# Mutating a minibinder against Streptomyces carbonic anhydrase

The target is a carbonic anhydrase from Streptomyces.

Target sequence: MERAESPLRQLIDRARVYPALAAAHKVALDDLVAGPMPGAMVISCSDARVVPAFVMAGCPGDLFELRTYGGRVPPYQAGATTGEARTIEYAVNELKVSDIIVYGHSHCEAVVPVHDRRTTEVTDASDATTATGELTAAGHWHVLRQLDALGGYPCVVPLLAAGSLRLHAWFHEMETGTTLAHRPRANAFLPL

Starting binder: MMSDEERRRRRRRLRIVRQLARWIAELEERLAQFGPGDDSDEVWQIRRAVRRFKRRRRRIRRLL

Backbone model:
Amino acid sequence: MERAESPLRQLIDRARVYPALAAAHKVALDDLVAGPMPGAMVISCSDARVVPAFVMAGCPGDLFELRTYGGRVPPYQAGATTGEARTIEYAVNELKVSDIIVYGHSHCEAVVPVHDRRTTEVTDASDATTATGELTAAGHWHVLRQLDALGGYPCVVPLLAAGSLRLHAWFHEMETGTTLAHRPRANAFLPL
Amino acid sequence: MMSDEERRRRRRRLRIVRQLARWIAELEERLAQFGPGDDSDEVWQIRRAVRRFKRRRRRIRRLL
């Protein structure tokens, strides 16, 4: 009887079989060694329930990812570079991505801690519907705030002006698996 | 009489105002490249950015 008692053992086992899986799925490993050319960067939460590559990528190398707590984008500060800021600048200056997606999600701990929502006194279905709507709106505002921070990077603004870079605010609904996109004209998150 | 720290803050604020003015001008030049009546998401995104930068520039100018 084998016991799967260590999460690390399972990770080791999966890592050991990856070369065979890559061959079976025809992953071109030599193309990856030569240097992938992703067209897009995704900035998303580290939440284990949200995996942008699973949602939107077909192969290794398709996306350049930055994963942070809450998908937070630090405001630009000249002379005080963080790892996140350097990752963003690399995607823009070196990889020359044409699109950056800030990918938010429902039930994000960084936006509204779940235990704080549970302490809300909800007495009927109307109150529960209102509380859910407020949580969703907070998640949407959080994503847009990160998009605005990204738009303040000196490497980003000239490329927006040149039309060679576009920024997107997307939102993953965990309940349905649906991805919404912010439509600036409507000022609303709508299905892709 | 302005202290050294106050002079440093003023110089930083002036640099920010100038940077915002340059970005606003670049983005408005981009908007002019779109056709009349263009209602694309890109046009609206750029308009949003210009409005945000103009508000920030105005706020910082009040501190000068």
């Amino acid at each position: 009887m084998e016991r799967a008692e260590s999460p690390l053992r399972q990770l080791i086992d999966r890592a050991r079989v990856y070369p065979a899986l890559a061959a079976a799925h025809k992953v071109a490993l030599d193309d990856l060694v030569a240097g992938p050319m992703p067209g897009a960067m995704v900035i998303s939460c580290s939440d284990a329930r949200v995996v942008p590559a699973f949602v939107m990528a077909g192969c290794p190398g398709d996306l350049f990812e930055l994963r942070t707590y809450g998908g937070r984008v630090p405001p630009y500060q000249a002379g005080a570079t963080t790892g996140e800021a350097r990752t963003i600048e690399y995607a823009v200056n070196e990889l020359k991505v044409s699109d950056i997606i800030v990918y938010g999600h429902s039930h994000c701990e960084a936006v509204v801690p779940v235990h704080d929502r549970r302490t809300t006194e909800v007495t009927d279905a109307s109150d529960a519907t209102t509380a859910t709507g407020e949580l969703t709106a907070a998640g949407h505002w959080h994503v847009l705030r990160q998009l605005d921070a990204l738009g303040g990077y000196p490497c980003v603004v000239p490329l927006l002006a040149a039309g060679s870079l576009r920024l997107h605010a997307w939102f993953h609904e965990m309940e349905t698996g649906t991805t919404l996109a912010h439509r600036p004209r409507a000022n609303a998150f709508l299905p892709l | 009489m302005m202290s050294d720290e106050e002079r440093r803050r003023r110089r930083r604020r002036l640099r920010i105002v100038r940077q915002l003015a340059r970005w606003i001008a670049e983005l408005e030049e981009r908007l002019a490249q779109f056709g009349p009546g263009d209602d694309s998401d890109e046009v609206w995104q750029i308009r949003r950015a210009v409005r945000r930068f103009k508000r920030r520039r105005r706020r910082i100018r009040r501190l000068l």

Every structure and binding outcome here is a computational prediction, and none has been measured.

## The face of binder helix 2

Problem: In the starting binder, our parent, W44 rests on target P184 and R185, Q45 hydrogen-bonds to the backbone of target L167, and R48 forms a salt bridge with target D148. Is W44M+Q45R+R48L predicted to be less sticky?

Solution: Yes, less sticky. The mutant cannot be placed reliably on the target, and we cannot tell which mutation is responsible.

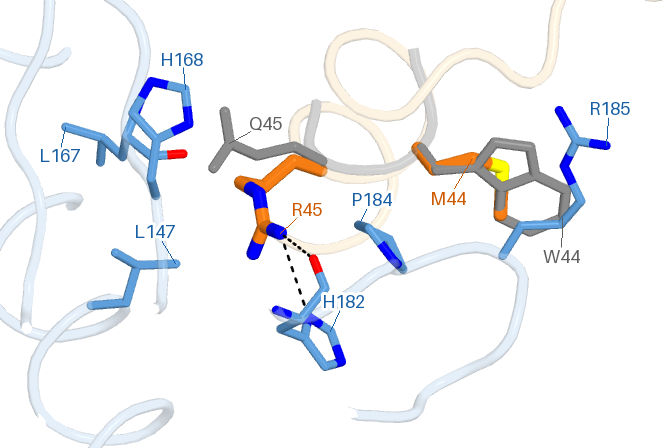
Q45R and W44M near target L167, P184 and R185, with old side chains gray, new ones orange and target residues blue. Only one of the repeated predictions is pictured each time, with dashes for its possible hydrogen bonds; some don't hold up in repeat predictions, and the text doesn't count them.

Problem: Binder F53 lies against target V157. What is the expected outcome of F53H?

Solution: Binding is likely impaired, and no dependable pose emerges. In these surroundings, polar histidine may replace the hydrophobic ring poorly.

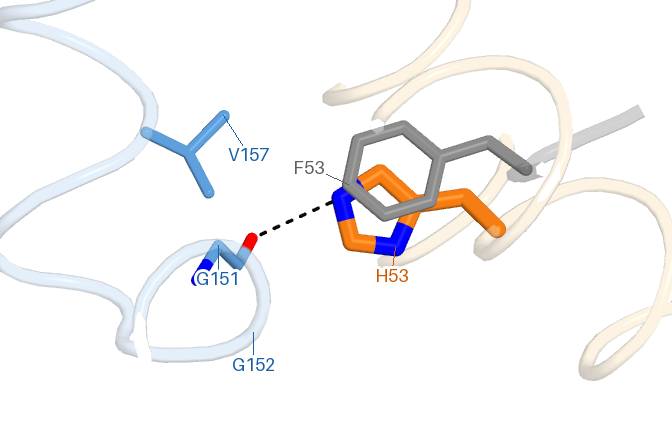
F53H near target G151, G152 and V157.

Problem: Binder W44 covers target P184 and R185, while R52 makes a salt bridge and a backbone hydrogen bond with target D148. Would W44R+R52L make the modelled complex more or less stable?

Solution: Less stable, with an uncertain binding position. Either mutation could be the cause.

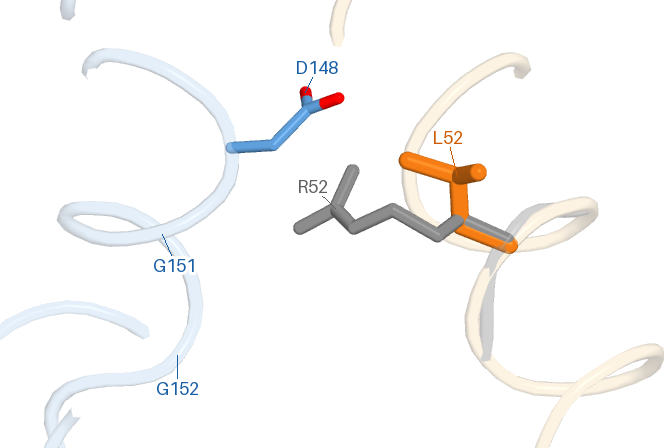
R52L, overlaid on the parent's pose, near target D148, G151 and G152.

## Around target A161 and D148

Problem: Binder R30 touches target A161, while D41 and R52 pair with target R183 and D148, respectively. Would R30M+D41A+R52L hurt the predicted grip?

Solution: Yes, it would weaken it, leaving no trustworthy pose. Losing the charge pairs may matter, but no mutation is isolated.

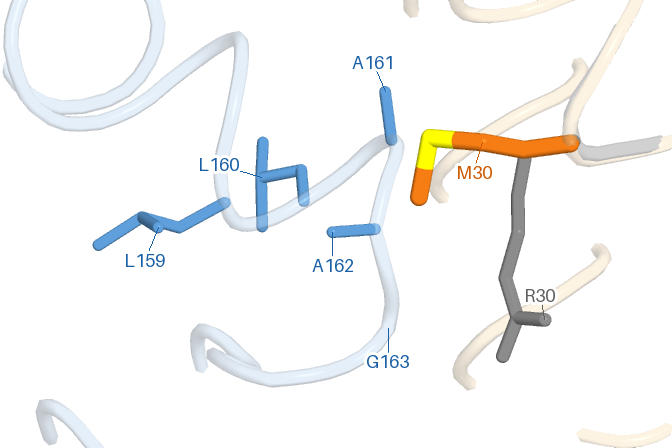
R30M, overlaid on the parent's pose, near target L160, A161 and A162.

Problem: Take binder R30 alone, resting on target A161. Does R30Q make the binder less sticky in the prediction?

Solution: Yes, and its placement is again unclear. Arginine's reach or charge may help, although that modest contact hardly explains the loss.

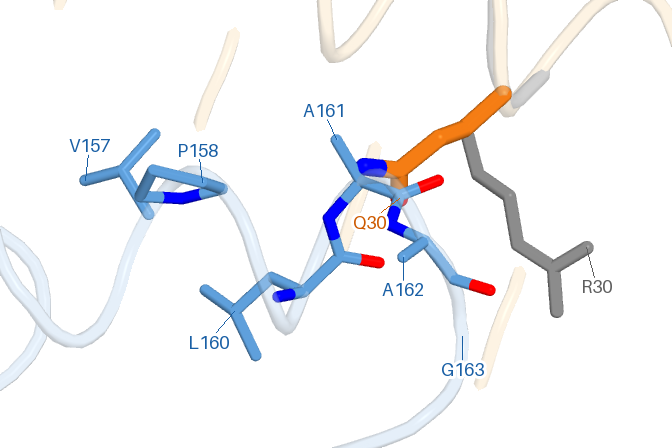
R30Q, overlaid on the parent's pose, near target L160, A161 and G163.

Problem: Binder E26 only grazes target P158 and A161, and R52 holds target D148. What should we expect from E26V+R52K?

Solution: Likely improved binding, so this becomes the parent. V26 settles against target A161, while K52 keeps the salt bridge but loses the backbone hydrogen bond. The added nonpolar contact may help, though we cannot divide the credit.

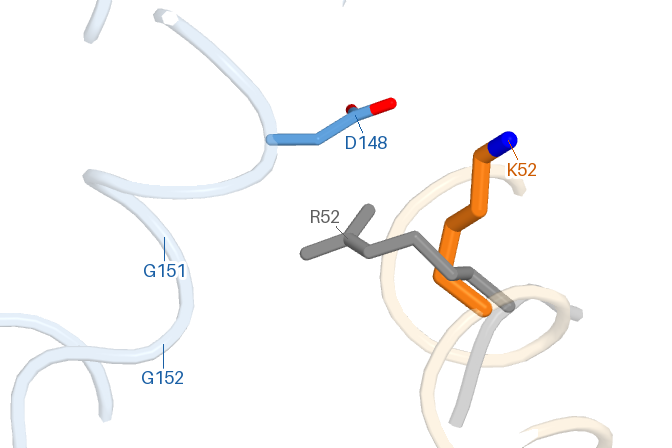
R52K near target D148, G151 and G152.

Problem: Binder V26 sits against target A161. With V26M, is the computed complex more or less stable?

Solution: Much more stable, and we carry it forward. M26 reaches target P158 as well as A161, so its longer, flexible chain probably fits this parent better than valine does.

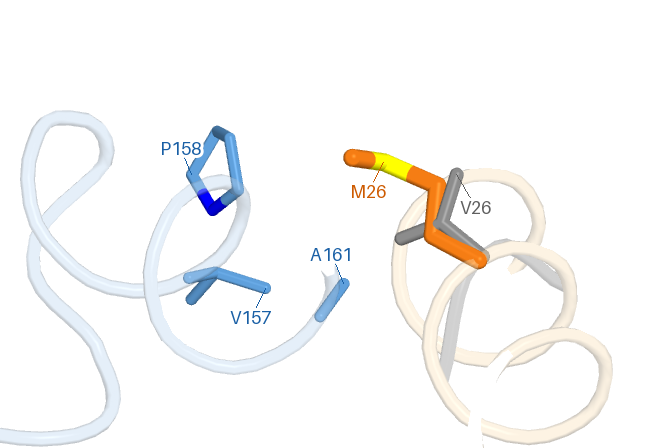
V26M near target V157, P158 and A161.

Problem: Binder R12 has no lasting target contact, and R48 pairs with target D148. Would R12E+R48H hurt the modelled grip?

Solution: No, it would improve it, giving a new parent. H48 hydrogen-bonds to target D148, while E12 makes no lasting contact. Histidine may suit the aspartate, but lowering the binder's positive charge could also contribute.

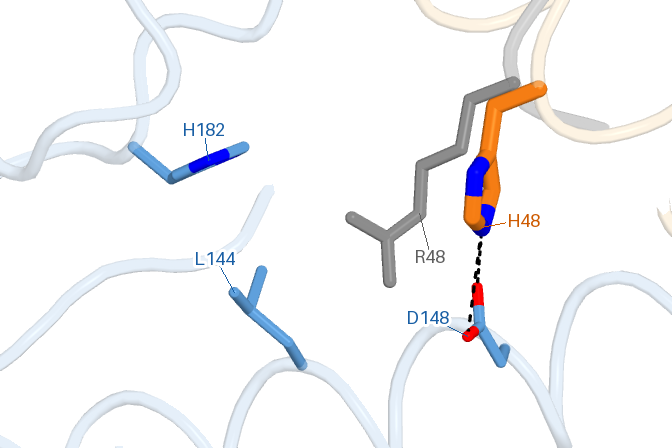
R48H near target L144, D148 and H182.

Problem: Binder K52 leans on target D148 and forms a salt bridge with it. Is K52L predicted to be less sticky?

Solution: No, about equally sticky, and the parent keeps K52. Leucine still touches target D148, suggesting that the charge pair is dispensable here.

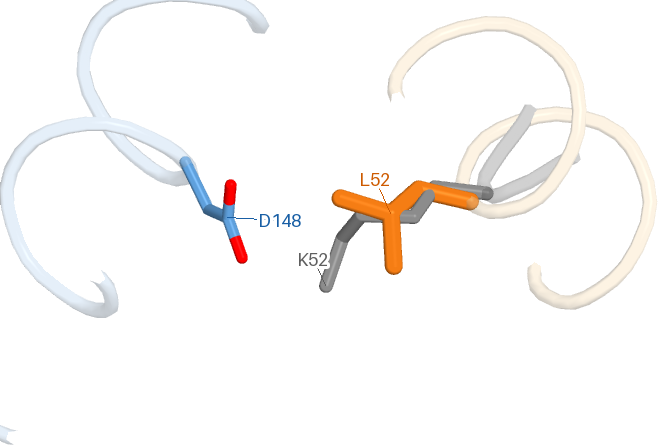
K52L beside target D148.

## From target G151 to R185

Problem: Binder F53 still meets target V157. What is the expected result of F53V?

Solution: Binding is likely impaired. V53 has no consistent target contact, although binder W23 gains one with target Y153. Valine is probably too short to span the gap.

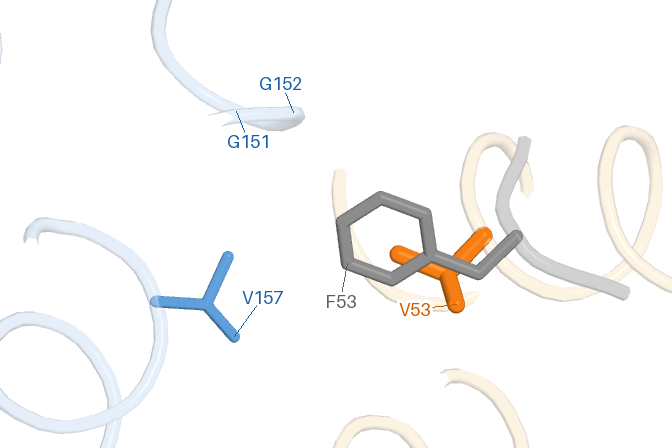
F53V near target G151, G152 and V157.

Problem: Binder Q19 makes no regular target contact, while W44 covers target P184 and R185. Would Q19M+W44R leave the predicted complex more or less stable?

Solution: Much less stable. M19 finds no steady partner and R44 keeps tryptophan's neighbors, but binder D39 and K52 stop nestling against target R185 and D148, respectively. Repulsion between R44 and target R185 is plausible, though not isolated.

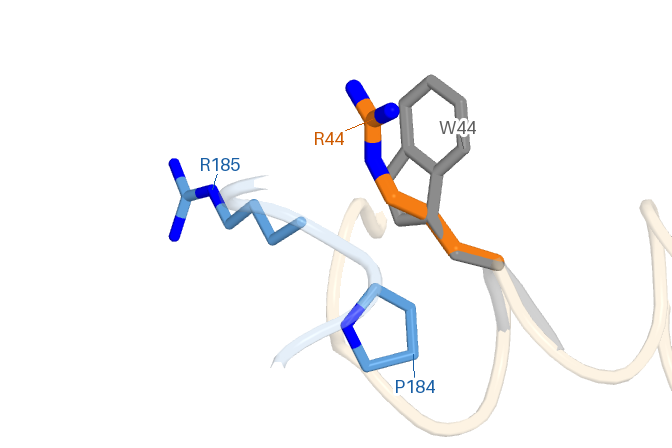
W44R near target P184 and R185.

Problem: Binder W23 lies on target G152, P154 and V157, A49 has no persistent contact, and F53 touches target V157. Would W23F+A49L+F53H hurt the computed grip?

Solution: No, it would improve it, and this becomes the parent. F23 keeps tryptophan's partners, L49 reaches target G151, and H53 hydrogen-bonds to that glycine's backbone, while binder L27 loses target A161. F53H alone was unfavorable earlier, so its effect probably depends on the surrounding residues.

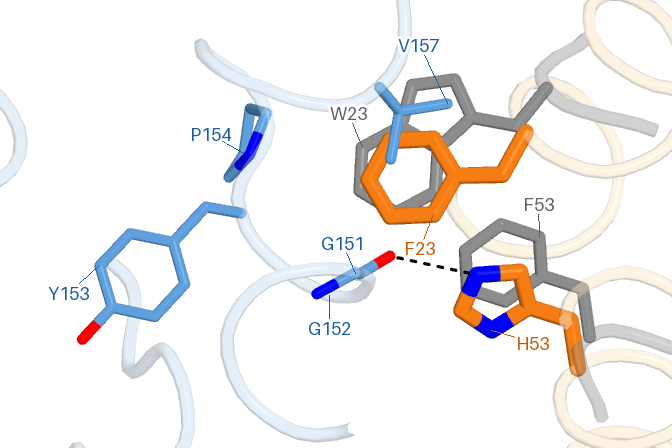
W23F and F53H near target G151, G152, P154 and V157.

Problem: Binder W44 rests on target P184 and R185, and L49 on target G151. Is W44I+L49F expected to be less sticky?

Solution: No, about equally sticky, so the parent stays. I44 retains its neighbors, and F49 adds target D148, L160 and L167. Binder L27 and H48 press against target A161 and D148, respectively, while Q45 leaves target P184. Gains and losses may cancel.

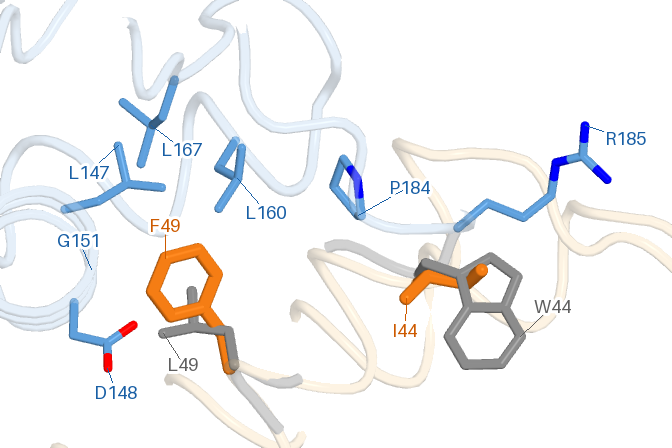
L49F and W44I near target D148, G151, L160, L167, P184 and R185.

## Binder helix 1 and target V157 to A161

Problem: In this parent, binder M26 touches target P158. What outcome do we expect from M26L?

Solution: Likely comparable binding, and we keep M26. Leucine also meets target P158, presumably offering a similar nonpolar surface.

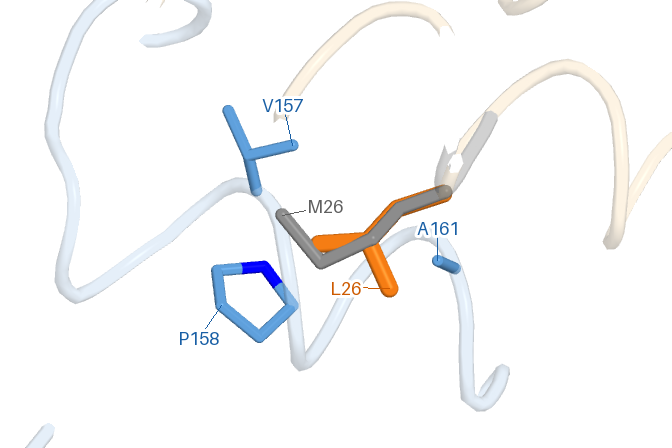
M26L near target V157, P158 and A161.

Problem: Would M26E, replacing that same contact with the original glutamate, make the modelled complex more or less stable?

Solution: About equally stable, and the parent is unchanged. E26 merely brushes target V157, P158 and A161. The contacts do not explain this tolerance, but the rest of the interface may now depend less on this position.

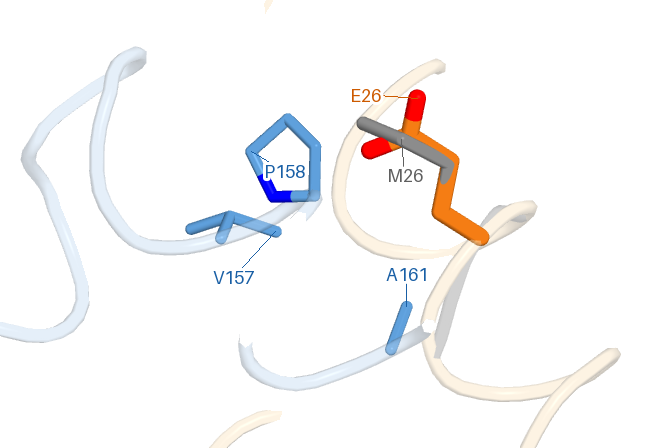
M26E near target V157, P158 and A161.

Problem: Binder L27 sits on target V157, and L49 on target G151. Would L27A+L49F hurt the predicted grip?

Solution: Yes, it would weaken it greatly. A27 only skims target A161, and binder F23 loses target G152. F49 makes the same contacts as in the neutral W44I+L49F mutant, which points toward L27A and its lost cover over target V157, though L27A is never tested alone.

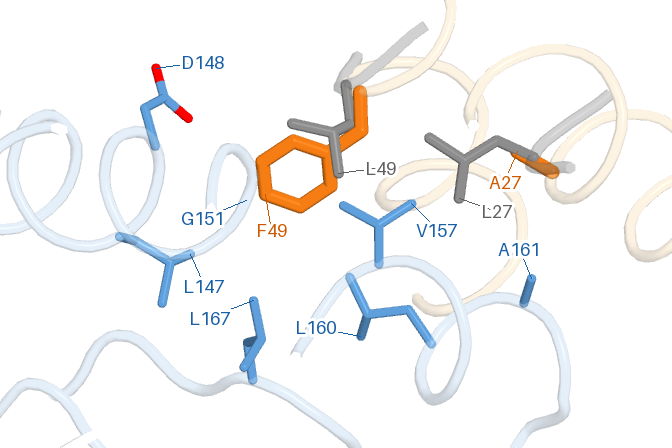
L49F and L27A near target D148, G151, V157, L160, A161 and L167.

## What the target wants

The best design carries R12E+W23F+E26M+R48H+A49L+R52K+F53H. It has a confidently modelled interface and is predicted to bind far better than the start.

Final binder: MMSDEERRRRRERLRIVRQLARFIAMLEERLAQFGPGDDSDEVWQIRHLVRKHKRRRRRIRRLL

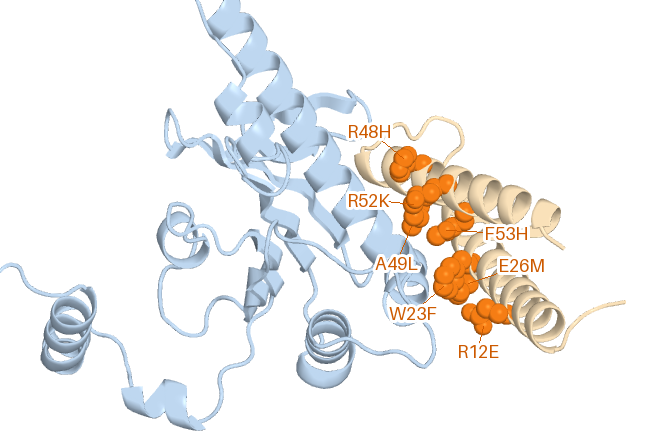
The final complex, with the target pale blue, the binder pale orange and side chains that differ from the start as orange spheres.

On binder helix 1, the predictions favor an aromatic ring at 23 over target G152, P154 and V157, leucine at 27 against target V157, and arginine at 30 beside target A161. Methionine at 26 outperforms valine, although leucine and glutamate do about as well in the final background.

On helix 2, they favor a hydrophobic residue at 44 over target P184 and R185. Histidine at 48 supplies a hydrogen bond to target D148, and position 52 accepts lysine or, in the parent tested, leucine. L49 and H53, introduced together with F23, meet target G151. The best design also retains binder D39 and D41, paired with target R185 and R183, and Q45, bonded to the backbone of target L167.

The predictions argue against glutamine at binder position 30, valine at 53 and histidine at 53 in the otherwise unchanged starting binder. On the evidence of combined mutations, they also discourage arginine at 44 and alanine at 27.